The target is the dinitrogenase iron-molybdenum cofactor biosynthesis domain-containing protein from Thermoanaerobacteraceae.

Target sequence: MRIAATITEKGYIEKLPDGPHIVIFDTEKNQTEKYDNPGYHLEENRRSTVVDFLFEKNVDVVITVPEAFCSISYGKARQKGLKFIRLKESMPYEEVIKDLSSHLERLTDNIPEDELFKRI

Starting nanobody, numbered sequentially along the chain: QVQLVETGGGLVQPGGSLRLSCTASGFTGNIIVATWYRQAPGKQRELVAVIDGLRGTTNYTDSVRGRFTISRDNTKNMVYLQMNSLKPEDTAVYYCNVNVRSSWGQGTQVTVSS

The predicted pose of the binder on its target:
């Protein structure tokens, strides 16, 4: 199982395009991979570009915060079969991985509409 | 709180078989990931077998491939390791884990000796 998050420089989980790094935890290898976030510096299609990258890296699960996805990027993630660990707020990535079993109990196929990013 | 209890270890002759069981007591969800590890005296704990329930795959370390079979029963919150064609080098304490928990059970001793 490959579990991804966008993180800040300090290692806090952020909205999909709003952190400079993407980390992927591989449960079989017991390893974390770290990548530059391809959506971080973009002006358009930021979330959608990150979803394409996650699919290319064989990601199964994304750790999210509110507004991590918009309706378009969420729709793409659903079509690609991504699952979600939905946090109520930002927290350290290391703390999520340390207690991953608790978060896997909240594994879901859905993000509520009120947690999607909406343009004004 | 989830507690892991390994059972089914013992003394067995080379070429023999054992079935290890792992009970995840207090666990109410599905076992999505299940693993077996082993630790021989003076060695580091090593991965033996894994189930990835999300991908529907199993994997084994090379030294046990074809001899050991990992399985699970979510209705009983049980994980199993069927060990066939046992060798002296399989002698270790065996530990299970479910859903990548940070805590460990006490393990179960497997000793393969003539």
């Amino acid at each position: 199982m490959r579990i991804a998050a966008t993180i800040t420089e300090k290692g806090y989980i952020e909205k999909l395009p709003d952190g400079p790094h993407i980390v992927i935890f591989d449960t079989e290898k017991n390893q974390t991979e770290k990548y530059d976030n391809p959506g971080y510096h973009l002006e358009e299609n930021r979330r959608s570009t990150v979803v394409d990258f996650l699919f290319e890296k064989n990601v199964d699960v994304v750790i999210t915060v509110p507004e991590a996805f918009c309706s378009i990027s969420y729709g793409k993630a659903r079509q690609k079969g991504l699952k979600f660990i939905r946090l109520k707020e930002s927290m350290p990535y290391e703390e999520v991985i340390k207690d991953l079993s608790s978060h896997l109990e909240r594994l879901t196929d859905n993000i509520p509409e009120d947690e999607l990013f909406k343009r004004i | 709180q989830v507690q892991l209890v390994e059972t089914g270890g013992g003394l067995v002759q080379p070429g023999g078989s054992l079935r290890l069981s792992c009970t995840a007591s207090g666990f109410t969800g599905n076992i999505i990931v299940a693993t077996w590890y082993r630790q021989a005296p003076g060695k580091q704990r090593e991965l033996v077998a894994v189930i990835d329930g999300l991908r529907g795959t199993t994997n084994y370390t090379d030294s046990v491939r074809g001899r050991f079979t990992i399985s699970r029963d979510n209705t009983k919150n049980m994980v199993y390791l069927q060990m066939n064609s046992l060798k002296p080098e399989d002698t270790a304490v065996y530990y299970c884990n479910v859903n990548v928990r940070s805590s460990w059970g006490q393990g179960t001793q497997v000793t393969v000796s003539s």

All structures and binding outcomes here are computed predictions, not measurements.

## Round 1: V100R

Predicted binding after V100R is worse than that of the baseline, the starting nanobody. In the binder's CDR3, V100 rests against target F25, T27 and L100, whereas the arginine variant cannot be placed reliably. A long, charged side chain probably suits this largely nonpolar patch poorly.

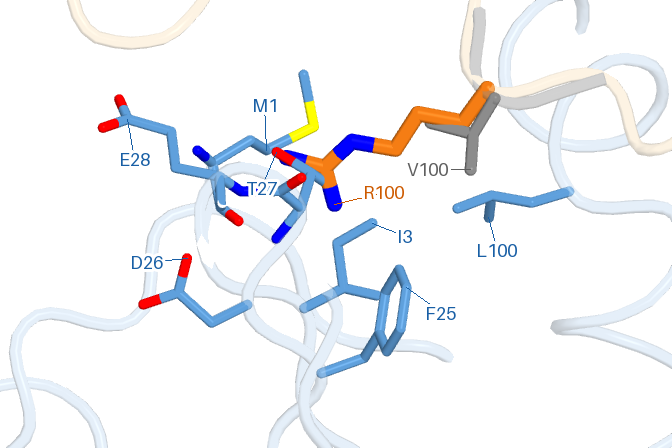
V100R laid onto the earlier pose, with the old side chain gray, the new one orange and target residues, including F25, T27 and L100, blue. Here and below, any dashes link polar atoms that lie close in one sampled model; the text counts only contacts that most of the models share.

## Round 2: R55E

With R55E, the nanobody is predicted to bind worse. In CDR2, R55 forms a salt bridge with target D60 and a hydrogen bond to the backbone of target N58, although it also lies near the positive target R2. The variant has no dependable pose, plausibly because glutamate turns the attraction to D60 into repulsion.

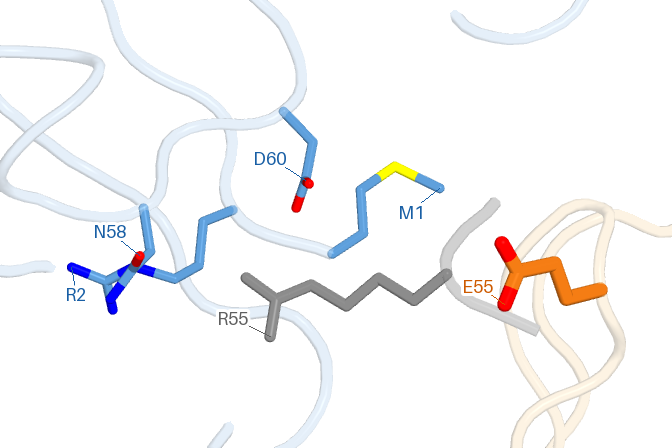
R55E laid onto the earlier pose, with target R2, N58 and D60.

## Round 3: L54Q

The L54Q variant is a weaker predicted binder than the baseline. L54 in CDR2 lies against target M1, D60 and K83, and the binding mode becomes uncertain with glutamine. A polar amide may be a poorer partner than leucine for methionine and the aliphatic stem of lysine.

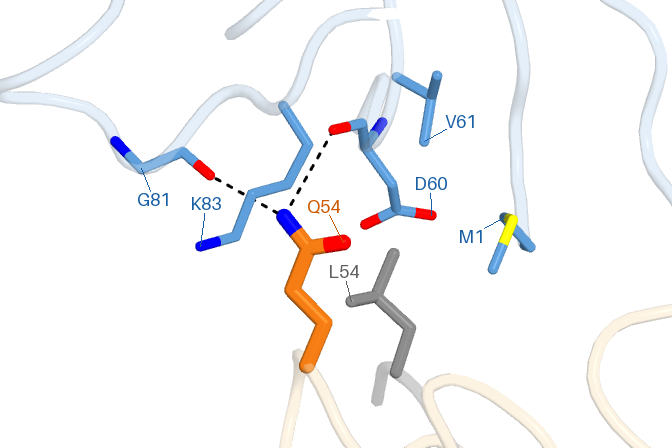
L54Q with target M1, D60 and K83.

## Round 4: V33L/R101A

Set against the baseline, V33L/R101A is modelled as a stronger binder. In CDR1, V33 touches target M1, while the longer L33 reaches target T27. CDR3 residue 101 only grazes target S101, as either arginine or alanine. Elsewhere, binder T28 gains a hydrogen bond to target E105, while binder L54 and R55 stop packing against target D60 and R2, respectively.

The new packing and the removal of a little-used charge could each help, but their effects cannot be separated. Both mutations enter the baseline.

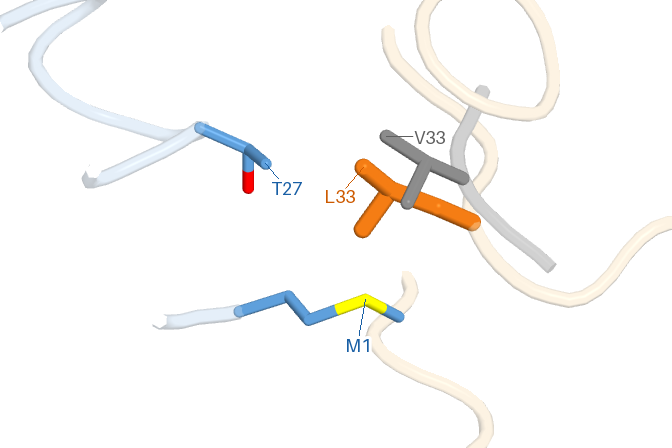
V33L with target M1 and T27.

## Round 5: L33I/R55I

Computed binding after L33I/R55I is far worse than that of the baseline, and no reliable pose emerges. Isoleucine at binder position 55 cannot reproduce the arginine's bonds to target D60 and N58, and a β-branched residue at 33 may fit differently against target T27. Either mutation could be responsible.

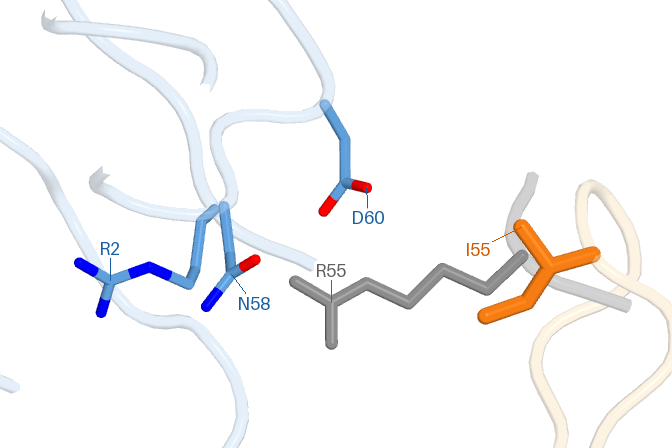
R55I laid onto the earlier pose, with target R2, N58 and D60.

## Round 6: V100N

With V100N, the nanobody ends up binding better in the prediction. Valine contacts target F25, T27 and L100; asparagine keeps only L100 and forms a backbone-to-backbone hydrogen bond with it. Nearby, binder S102 now touches and hydrogen bonds to target D99. Since the new bonds involve the main chain and a neighbour, asparagine may act by letting CDR3 settle differently. V100N is carried forward.

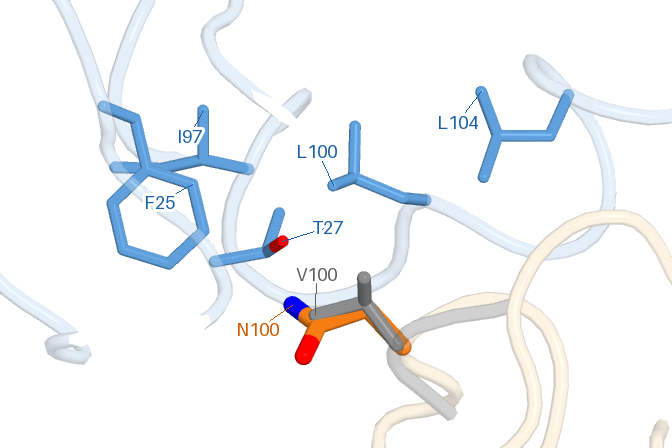
V100N with target F25, T27 and L100.

## Round 7: N100D

The N100D variant is predicted to be a far weaker binder than the baseline. Binder N100 packs and hydrogen bonds with target L100, but the aspartate variant finds no convincing placement. The two side chains are nearly the same shape, which points to the cost of putting a negative charge beside nonpolar residues.

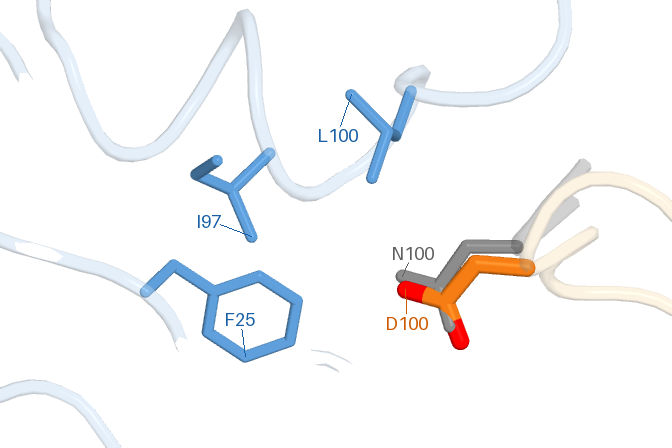
N100D with target F25, I97 and L100.

## Round 8: R55Y/S102D

Compared with the baseline, R55Y/S102D is a far weaker binder in the model, and it adopts a different pose. Binder residue 55 leaves target N58 and D60 to lie against target T27 and L100. Binder residue 102 loses its hydrogen bond to target D99 and has no lasting contact. Loss of the salt bridge and repulsion between the new aspartate and D99 may both disfavor the earlier arrangement.

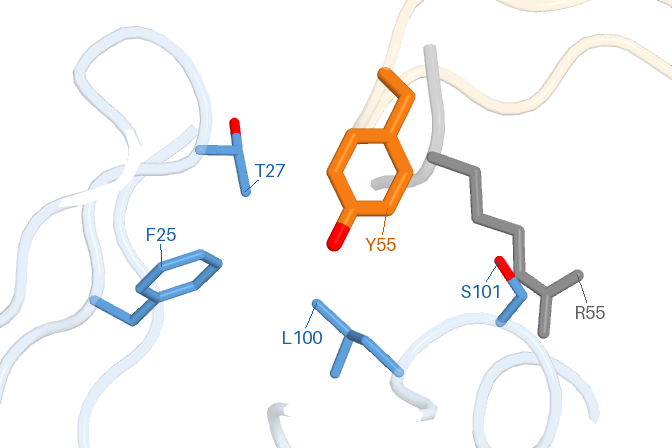
R55Y with the old binder laid onto the new pose, near target F25, T27 and L100.

## Round 9: D52N

Predicted binding after D52N is better than that of the baseline. In CDR2, D52 touches target M1 and hydrogen bonds to its backbone, but sits close to the negative target D60. Asparagine hydrogen bonds to D60 instead, so the likely benefit is a repulsion exchanged for an attraction.

Binder I32 also gains contact with target M1, and binder R55 is no longer near target R2. The hydrogen bonds from binder N100 to target L100 and from binder S102 to target D99 disappear, suggesting that neither is essential. D52N joins the baseline.

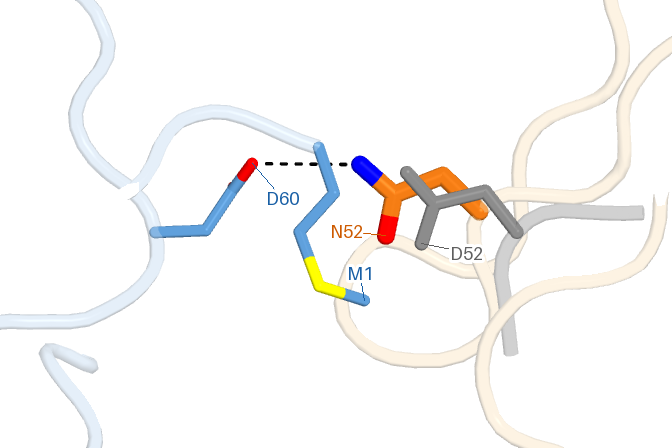
D52N with target M1 and D60.

## Round 10: N100V

With the reversion N100V, the nanobody is expected to bind worse. Valine keeps target L100 and regains target T27, but binder N99 loses its packing and backbone hydrogen bond with target S101. As in round 6, asparagine is preferred, perhaps for how it positions the surrounding loop.

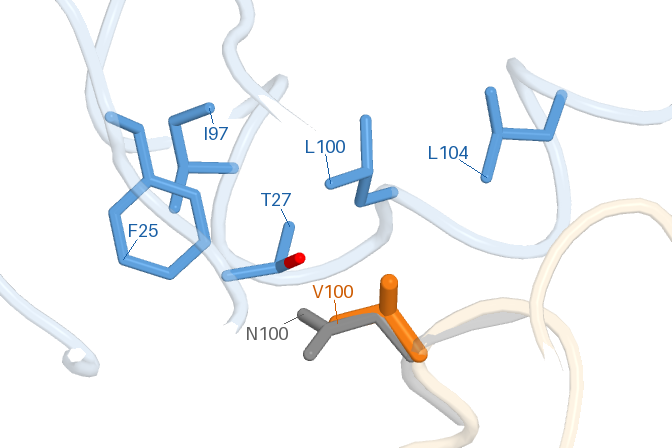
N100V with target F25, T27 and L100.

## Round 11: N52W/S102W

The N52W/S102W variant is a far weaker predicted binder than the baseline. Before the mutations, binder N52 hydrogen bonds to target D60 and binder S102 only brushes target K98; afterwards the pose is unresolved. Tryptophan at 52 may crowd the site around D60, although the added bulk at 102 could also contribute.

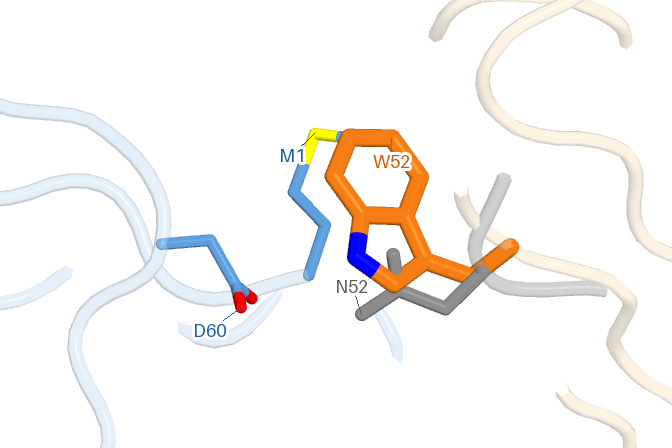
N52W laid onto the earlier pose, with target M1 and D60.

## Round 12: N99H

Set against the baseline, N99H is computed to be a roughly equivalent binder. Histidine at this CDR3 position retains the packing and backbone-to-backbone hydrogen bond with target S101 and adds contact with target L104. The tolerance is consistent with an interaction made largely through the main chain. The baseline keeps N99.

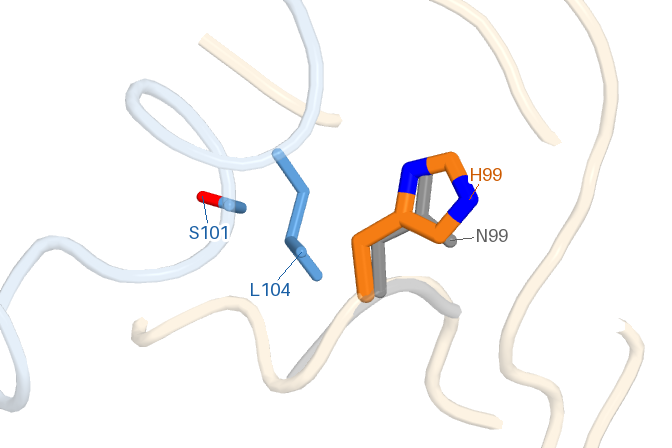
N99H with target S101 and L104.

## Round 13: N99P

Modelled binding after N99P is far worse than that of the baseline, and the variant cannot be positioned with confidence. Proline lacks a backbone NH and restricts the shape of the loop, either of which could break the main-chain pairing between binder residue 99 and target S101.

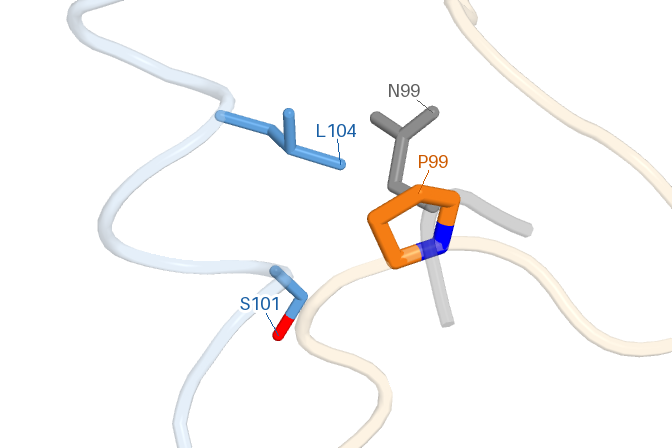
N99P laid onto the earlier pose, with target S101 and L104.

## Round 14: N100L

With N100L, the nanobody ends up with weaker predicted binding. Leucine extends the contact from target L100 to target T27 and L104, and binder R55 gains packing against target N58. However, binder N99 loses its packing and hydrogen bond with target S101, and binder T28 its bond to target E105. As with valine, extra nonpolar contact seems to come at the expense of polar interactions elsewhere.

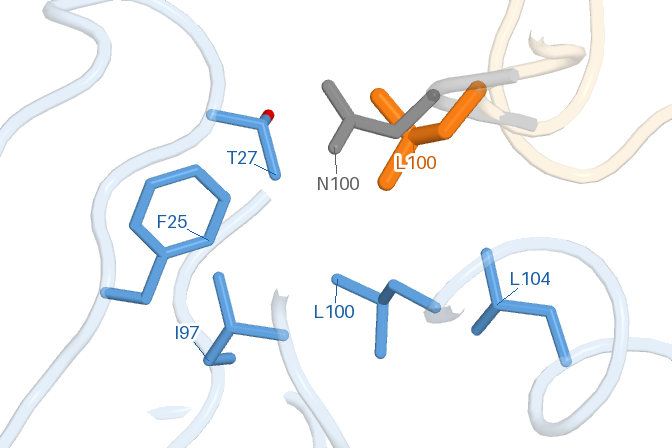
N100L with target T27, L100 and L104.

## Round 15: N100P

The N100P variant is computed to be a far weaker binder than the baseline. Whereas asparagine rests against target L100, proline yields no trustworthy pose. Its ring probably distorts the stretch of CDR3 backbone that meets the target helix at L100 and S101.

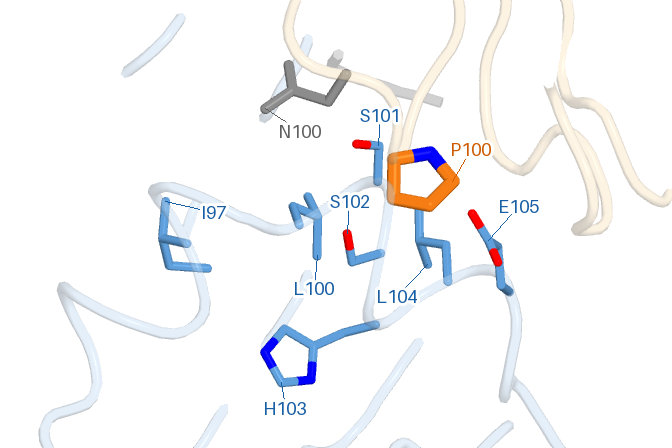
N100P laid onto the earlier pose, with target I97, L100, S101 and L104.

## Round 16: N52D/R55L

Relative to the baseline, N52D/R55L is a far weaker predicted binder, with no well-defined placement. Binder N52 and R55 both engage target D60. The mutations restore a negative charge beside it and remove the salt bridge, a plausible combined penalty whose shares cannot be assigned.

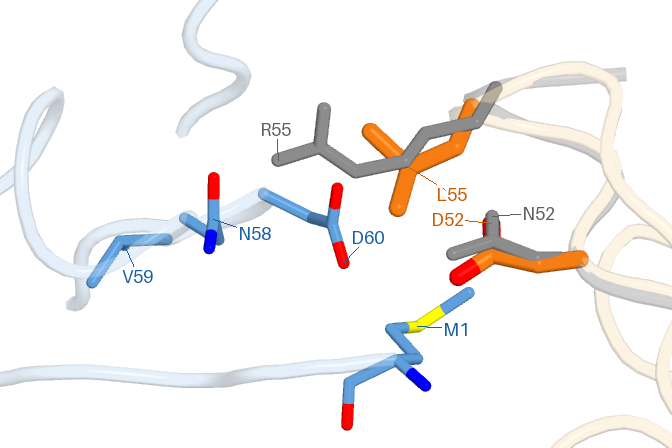
N52D/R55L laid onto the earlier pose, with target M1, N58 and D60.

## Round 17: T28S

Predicted binding after T28S is on par with that of the baseline. In CDR1, T28 hydrogen bonds to target E105; serine does the same and adds a bond through its backbone. The shared hydroxyl appears sufficient, with little role for threonine's methyl group. The baseline keeps T28.

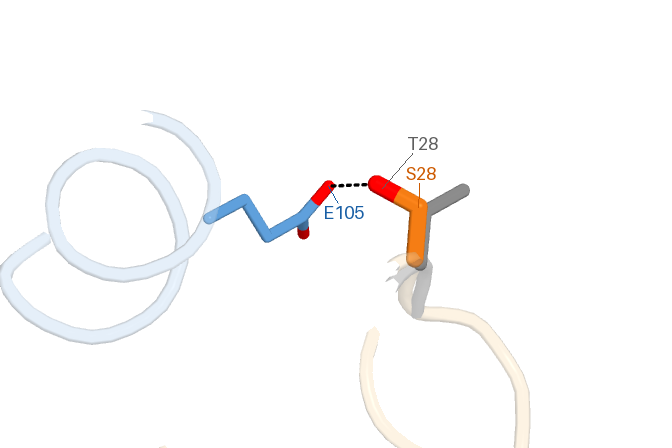
T28S with target E105.

## Final design

The best design is the baseline set in round 9, V33L/D52N/V100N/R101A. It is predicted to bind far better than the starting nanobody, and its interface is modelled with confidence.

Final sequence: QVQLVETGGGLVQPGGSLRLSCTASGFTGNIILATWYRQAPGKQRELVAVINGLRGTTNYTDSVRGRFTISRDNTKNMVYLQMNSLKPEDTAVYYCNVNNASSWGQGTQVTVSS

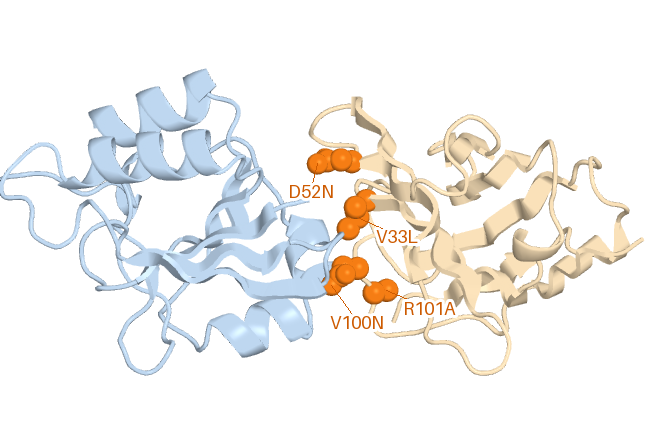
The whole final complex, with the target pale blue, the binder pale orange and the side chains of V33L/D52N/V100N/R101A as orange spheres.

## What the target wants from a binder

Around target D60, the predictions favor a CDR2 with arginine at 55 for the salt bridge and a compact, neutral hydrogen-bond donor, asparagine, at 52. An acidic residue at either position is disfavored. Every variant lacking R55 fares worse, although only R55E tests that position alone. Leucine is preferred to glutamine at 54, where it lies against target M1, K83 and L107. Binder V50 and N59 contact target E28 but remain untested.

Along the target helix, the predictions appear to reward CDR3 backbone placement more than added packing. Binder position 99 accepts asparagine or histidine, both preserving the main-chain bond to target S101. At binder position 100, asparagine outperforms valine and leucine, and both charged residues tried are unfavorable. Proline is strongly disfavored at either position.

In CDR1, the favored design offers target E105 a small hydroxyl side chain at 28, while the aliphatic I32 and L33 cover target M1, T27 and L104. The predicted benefit of binder L33 is seen only together with A101. Likewise, tryptophan at binder positions 52 and 102, aspartate at 102 and isoleucine at 33 warrant caution, but the evidence against them comes only from paired mutations.